Mutating a nanobody against a Rhodomicrobium ParD antitoxin

Target, a type II toxin-antitoxin system ParD family antitoxin from Rhodomicrobium: MSNTTRFSVSLNNDKGAALRALVESGVYPSLSSAFDSAVDHLLELERQRKAWWEEIARRCDEAEAHPERLLSLEEFVRGLEEQIEQDEAGMPA

Starting binder, a 115-residue nanobody: QVQLQESGGGLVQPGGSLRLSCAASGSISSFQFMGWYRQPPGKQREWVATIWRRGITNYADSVKGRFAISRDNAKNTVYLQMNDLKPEDTAVYYCNALNKDGNSWGQGTQVTVSS

Folding the sequences together gives this model.
């Protein structure tokens, strides 16, 4: 089986120029290798977002089903908002 | 992310009623919760009510029995029915919502309870 897939894509001129400069300077040995690396990062980001949402949703479903286990709903929501803010602050600008 | 727009605020006499609306730019049926906060003049924002994904509702003690939160998934809108309004209910009311894209806030609608 082939280990490769072909795509035809268009990029914004700014991104295209930056990508070509990375290849021309030797940061990546080829356009294909630069895209492989970019796809690895994209997939890891999507994996992290999915895991984040699944945990948030699990906590919310438990709070809805078992409100008696909470000191207060306000405290639960505030703690959840703090977690969201921390996660967003950790993302690259 | 999701855009939220409140409406329905205004000036009302004590004992009166208002219904606030919060229209969302996307489908609300999958949101984990939507809710209302308020900020009285010169005070910190305080929680008022929440409606959860499966429809359970919760209220702050100060509004229990007087306020009712509900939603219409077909219109992507959450409501706050406010009855027996008191001067201390005077505040800017904010809608919020949590979905997979994060926590979103509206811009607020003014409710003033005065004779």
């Amino acid at each position: 089986m082939s280990n490769t897939t072909r795509f035809s894509v268009s990029l914004n001129n700014d991104k295209g120029a930056a990508l070509r400069a990375l290849v021309e300077s030797g940061v990546y040995p080829s356009l294909s290798s630069a895209f492989d690396s970019a796809v690895d990062h994209l997939l890891e980001l999507e994996r992290q977002r999915k895991a984040w949402w699944e945990e948030i949703a699990r906590r919310c479903d438990e709070a809805e089903a078992h409100p008696e286990r909470l000191l207060s709903l306000e405290e639960f929501v505030r703690g959840l908002e703090e977690q969201i803010e921390q996660d967003e602050a950790g993302m690259p600008a | 992310q999701v855009q939220l727009q409140e409406s329905g605020g205004g000036l009302v006499q004590p004992g009166g009623s208002l219904r606030l609306s919060c229209a969302a730019s996307g489908s609300i049926s999958s949101f984990q919760f939507m809710g209302w906060y308020r900020q009285p003049p010169g005070k910190q924002r305080e929680w008022v009510a929440t409606i959860w994904r499966r429809g359970i509702t919760n209220y702050a003690d100060s509004v229990k029995g007087r306020f009712a939160i509900s939603r219409d998934n077909a219109k992507n809108t959450v409501y706050l029915q406010m009855n027996d309004l008191k001067p201390e209910d005077t505040a800017v009311y904010y809608c919020n919502a949590l979905n997979k894209d994060g926590n979103s806030w509206g811009q607020g609608t003014q409710v003033t309870v005065s004779s």

The site was helical, mixing nonpolar target residues such as W53, C60, L73, F76 and L80 with the acidic D61, E64, E74 and E81. The binder's CDR1 loop lay around target C60, CDR2 around E64 and L73, and CDR3 around W53 and I84. Numbering is sequential along each chain and follows no antibody scheme. All structures and binding outcomes here were computed, not measured. Each mutant was made from and compared with the reference, the best design up to that point.

The first mutant changed N to E at position 58 in CDR2 and G to K at position 102 in CDR3. Binder N58 had rested against target L73, while G102 grazed target W52. The pair weakened predicted binding. The mutant could not be placed reliably on the target, and neither mutation could be blamed alone.

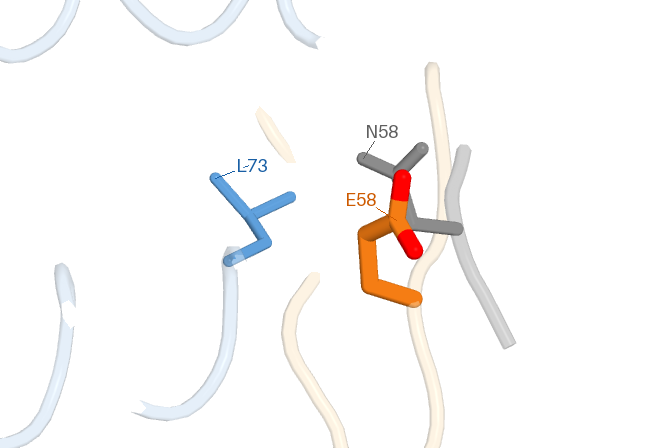
N to E at position 58 beside target L73, with the old side chain gray, the new one orange and target residues blue. Throughout, dashed lines are the polar contacts of just the one model drawn; the text goes by what most predictions agree on, which may be fewer bonds.

Next came I to V at position 56 in CDR2 and N to I at position 96 in CDR3. Binder I56 had met target E64 through packing and a backbone hydrogen bond, and N96 just reached target E81. According to the prediction, this mutant bound about as well as the reference, which was retained. Those contacts persisted, and binder Y37 and N103 gained packing on target V77 and I84, respectively. A backbone bond probably made few demands on the side chain at 56.

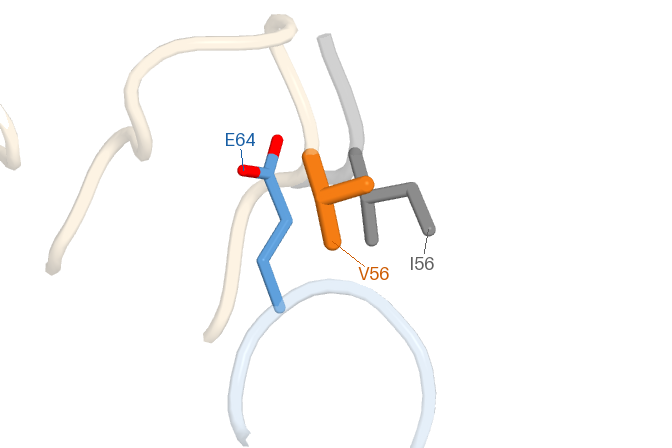
I to V at position 56, with target E64.

In CDR3, K to W at position 100 was paired with G to F at position 102. The lysine had lain against target W53, and the glycine skimmed target W52. Next to the reference, the mutant was predicted to bind worse. No dependable arrangement emerged; the added rings may have crowded the loop.

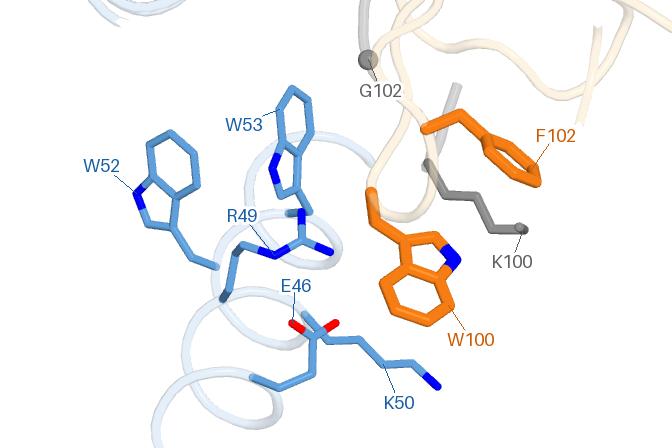
K to W at position 100 and G to F at position 102, near target R49, W52 and W53.

G to I at position 55 altered a CDR2 residue with a backbone hydrogen bond to target E64. With isoleucine in place, the modelled binder underperformed the reference. Its contacts were uncertain, but glycine permits backbone angles that isoleucine resists, and the loop may have needed them.

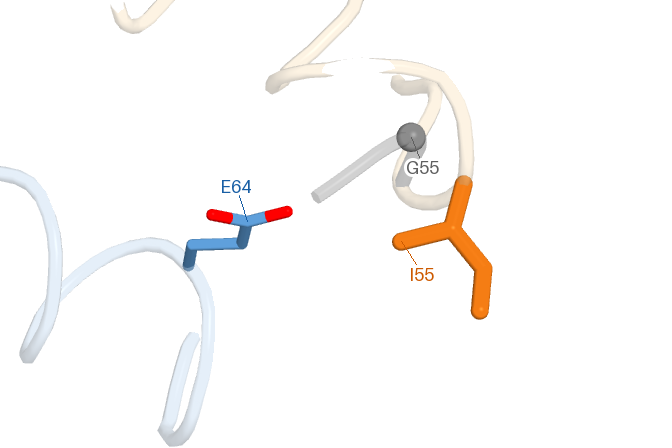
G to I at position 55, overlaid on the reference pose beside target E64.

R to L at position 53 came with G to S at position 102. In CDR2, binder R53 had formed a salt bridge with target D61, while G102 lay at the edge of target W52. The mutations reduced computed binding and left the pose unresolved. Leucine cannot form a salt bridge, although the serine could also have been responsible.

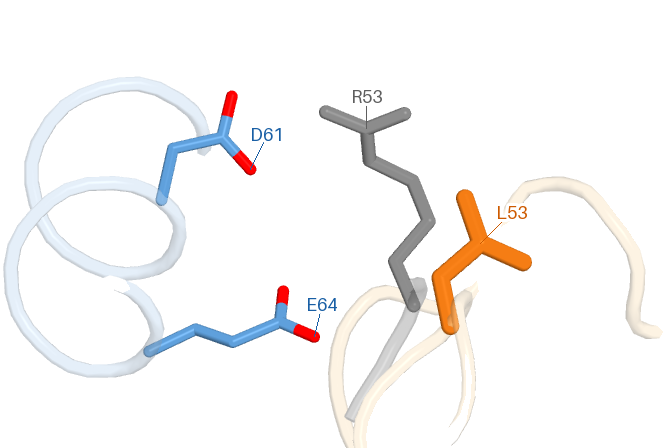
R to L at position 53, overlaid on the reference pose with target D61 and E64.

Q to I at position 32 in CDR1 was combined with L to M at position 98 in CDR3. The glutamine had contacted target W53, A57 and C60, and the leucine target W53 and I84. The prediction had this mutant binding worse than the reference. Without a trustworthy pose, a poor fit of either side chain was only a guess.

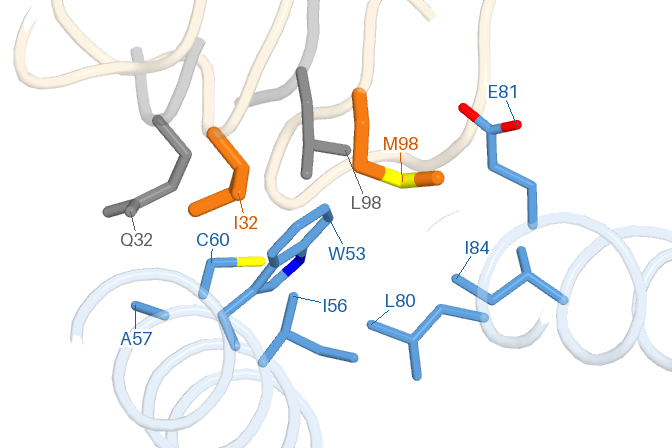
Q to I at position 32 and L to M at position 98, among target W53, A57, C60 and I84.

Another mutant carried Q to F at position 32 and G to F at position 102. The glutamine had sat on target W53, A57 and C60, with the glycine brushing target W52. Compared with the reference, it was expected to bind worse. Its placement was unclear, and either ring might have been too bulky.

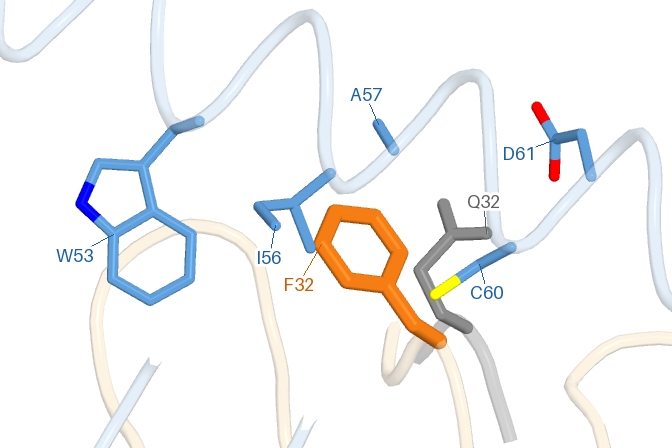
Q to F at position 32, with target W53, I56, A57, C60 and D61.

N to Y at position 58 was tried alone, where the asparagine touched target L73. With tyrosine there, the binder fell behind the reference in predicted binding. No reliable contacts could be read, but the result suggested limited room despite the hydrophobic neighbor.

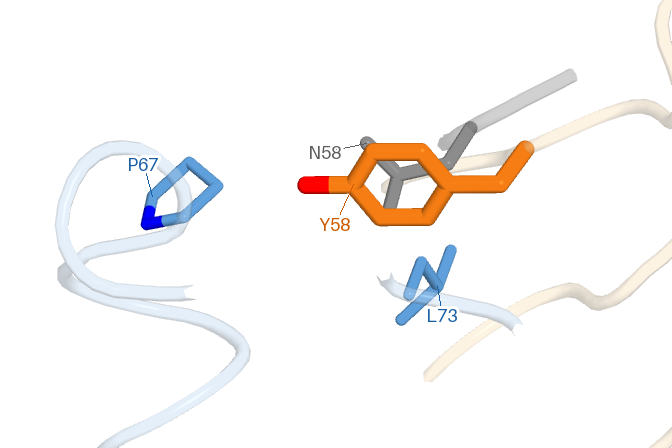
N to Y at position 58, with target P67 and L73.

G to I at position 102 was also tried alone, at the glycine's marginal contact with target W52. It weakened modelled binding and gave no settled pose. This glycine probably mattered for loop shape or clearance, which might also have contributed to the earlier losses involving it.

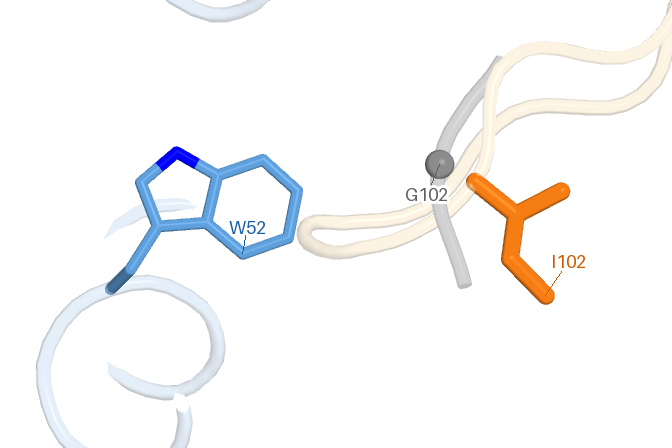
G to I at position 102, overlaid on the reference pose near target W52.

W to F at position 52 in CDR2 was joined by N to S at position 99 in CDR3. Binder W52 had covered target C60, A63, E64, L73 and F76, while N99 grazed target W53. According to the prediction, the mutant bound better than the reference, and both mutations were carried forward. Binder F52 kept target E64, L73 and F76 and traded C60 and A63 for V77; binder S99 stayed peripheral. The smaller ring may have seated better in this nonpolar patch, though its effect was not isolated.

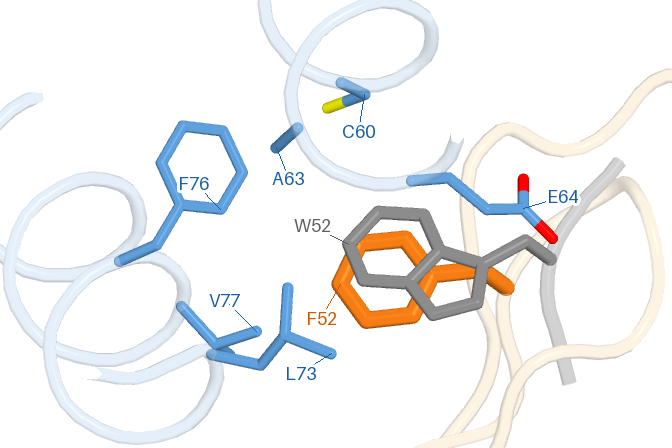
W to F at position 52, among target C60, A63, E64, L73, F76 and V77.

F to Y at position 52 was then paired with N to L at position 96. The phenylalanine had nestled against target E64, L73, F76 and V77, and in this reference the asparagine hydrogen-bonded to target E81. Next to the reference, predicted binding was far worse, with no credible pose. Burying a hydroxyl, removing the hydrogen bond, or both could have caused the drop.

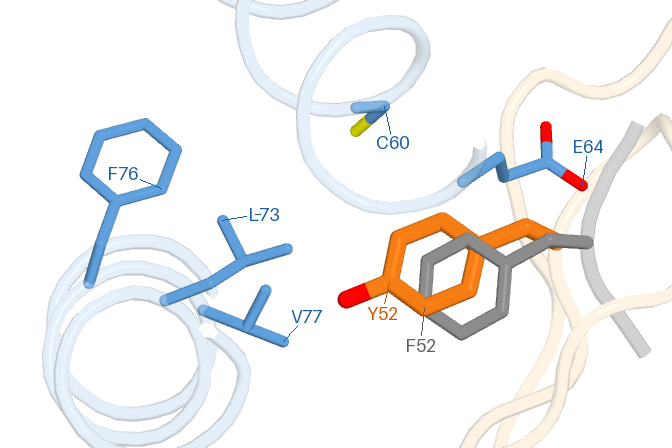
F to Y at position 52, with target C60, E64, L73, F76 and V77.

Q to V at position 32 accompanied N to L at position 58. The glutamine had touched target A57 and C60, and the asparagine target L73. With both mutations in place, the binder was computed to underperform the reference. Its geometry was uncertain; nonpolar neighbors apparently did not guarantee that nonpolar replacements would fit.

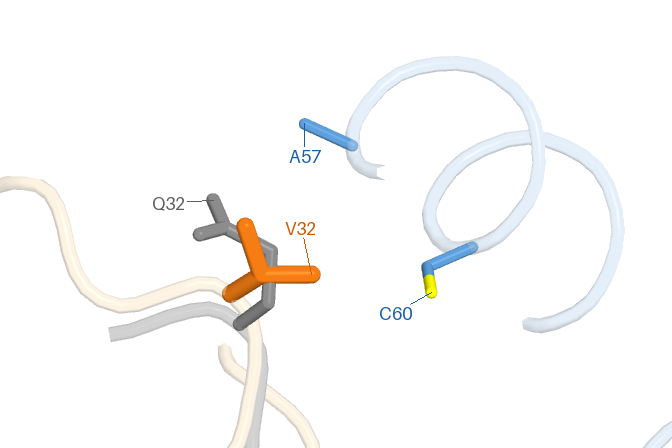
Q to V at position 32, with target A57 and C60.

N to G at position 96 was combined with G to A at position 102. Binder N96 had hydrogen-bonded to target E81, and G102 now lightly touched target W53. The pair greatly weakened predicted binding and left no dependable placement. Both large losses had removed binder N96, hinting that its bond mattered in this reference, although isoleucine had been tolerated before the bond appeared. The accompanying mutations prevented a firm assignment.

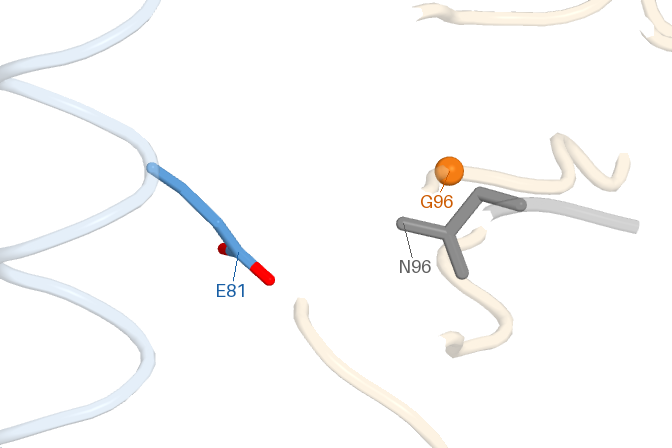
N to G at position 96, with target E81.

N to D at position 58 changed only the binder residue resting on target L73. The prediction had this mutant binding better than the reference, which it replaced. Binder D58 kept that contact, while N103 lost its hydrogen bond to target E81, so the contacts did not explain the gain. Unlike E, Y and L, aspartate closely preserved asparagine's short polar shape, which may be why it fitted.

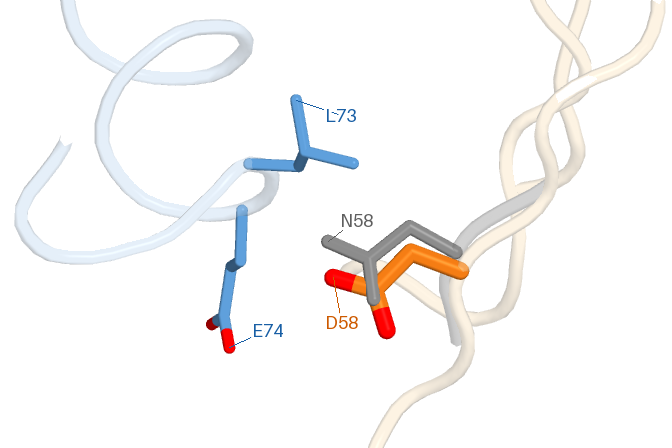
N to D at position 58, with target L73 and E74.

R to K at position 53 came with N to L at position 103 in CDR3. The arginine had a salt bridge to target D61 and a backbone hydrogen bond to E64; the asparagine only skimmed target E81, I84 and E88. Against the reference, the mutant was predicted to bind better, and both mutations were kept. Binder K53 scarcely reached its former partners, but L103 packed against target E81 and E85 and made a backbone hydrogen bond to E88. Binder W105 gained a hydrogen bond to target E85. Leucine lying along the glutamates' nonpolar stems may have outweighed the lost salt bridge, though neither mutation was tested alone.

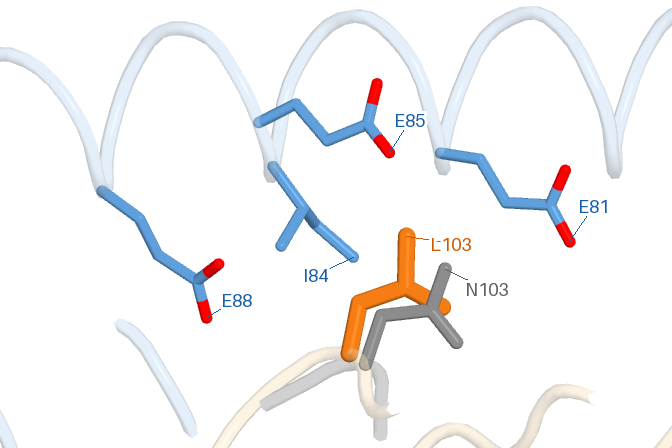
N to L at position 103, with target E81, I84, E85 and E88.

K to L at position 100 replaced the lysine lying on target W53. With leucine in place, the binder roughly matched the reference in predicted binding, and the mutation was not kept. Binder L100 touched target W53 and E54, and L103 gained target I84. However, binder Q32 and L98 lost target W53, and F33 lost target L80, so gains and losses plausibly cancelled.

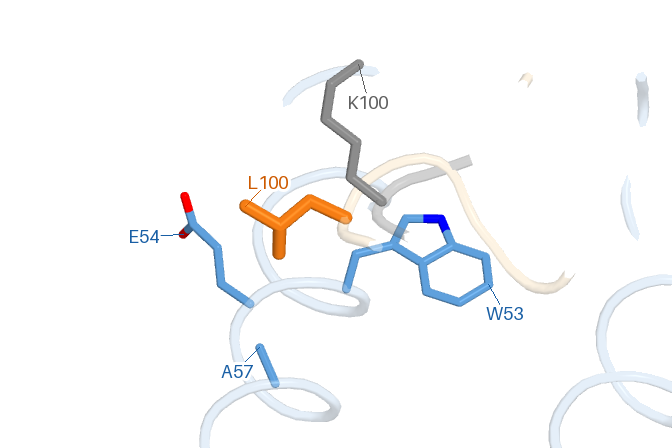
K to L at position 100, with target W53, E54 and A57.

F to Y at position 33 in CDR1 was paired with I to G at position 56. The phenylalanine had contacted target C60, V77, L80 and E81, and the isoleucine target E64. According to the prediction, binding was about the same, and the reference stood. Binder Y33 gained a hydrogen bond to target E81 but left L80, G56 kept only its backbone bond, and binder W105 lost its bond to target E85. The new bond may have offset these losses.

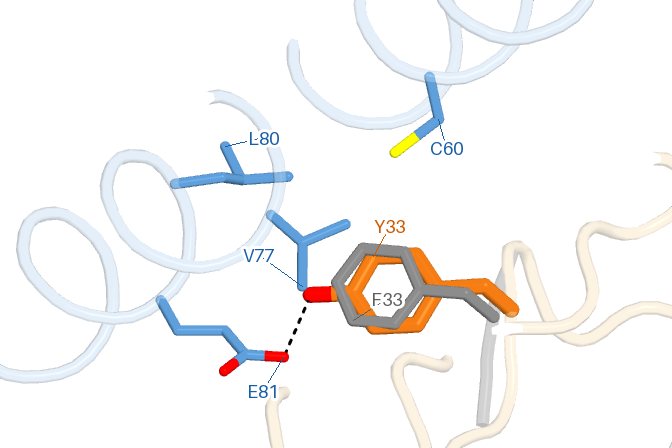
F to Y at position 33, with target C60, V77, L80 and E81.

I to Y at position 56 was combined with K to M at position 100, whose old side chains had met target E64 and W53, respectively. Next to the reference, the mutant was expected to bind about equally well, and it was not adopted. Binder Y56 additionally reached target P67 and L73, M100 added a backbone hydrogen bond to target R49, and binder Y37 met target R78. Binder L103 lost its backbone bond to target E88, perhaps cancelling any benefit.

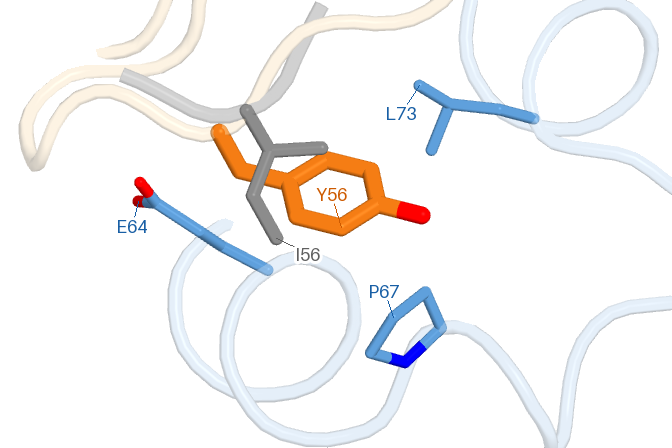
I to Y at position 56, with target E64, P67 and L73.

The best design overall carried W to F at position 52, R to K at 53, N to D at 58, N to S at 99 and N to L at 103. It was predicted to bind far better than the start, with moderate confidence in its interface.

Final sequence: QVQLQESGGGLVQPGGSLRLSCAASGSISSFQFMGWYRQPPGKQREWVATIFKRGITDYADSVKGRFAISRDNAKNTVYLQMNDLKPEDTAVYYCNALSKDGLSWGQGTQVTVSS

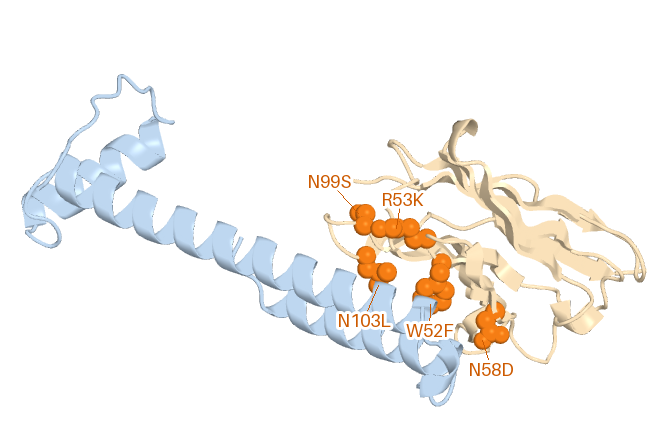
The final complex, with the target pale blue, the binder pale orange and side chains that differ from the start as orange spheres.

The predictions favored a binder that covered the target's nonpolar helical surface with closely fitting side chains: binder F52 on target L73, F76 and V77, an aromatic at 33 over target C60 and V77, and binder L98 on target W53 and I84. Leucine at 103 extended this packing to target E85. Around that core, the target's acidic residues had polar partners. Binder R54 formed a salt bridge with target D61, positions 54 to 56 made backbone bonds to target E64, binder Y37 and N96 bonded to target E81, and binder W105 to target E85.

The predictions also favored aspartate at binder position 58, glycine at 55 and 102 and, on evidence from paired mutations only, keeping Q32 and N96. Position 56 tolerated varied sizes, and 100 accepted leucine or methionine, without clear gain. The changes to avoid were larger side chains at 55, 58 and 102 and, more tentatively, tyrosine at 52 or tryptophan at 100. Added bulk and extra contacts alone did not reliably improve predicted binding.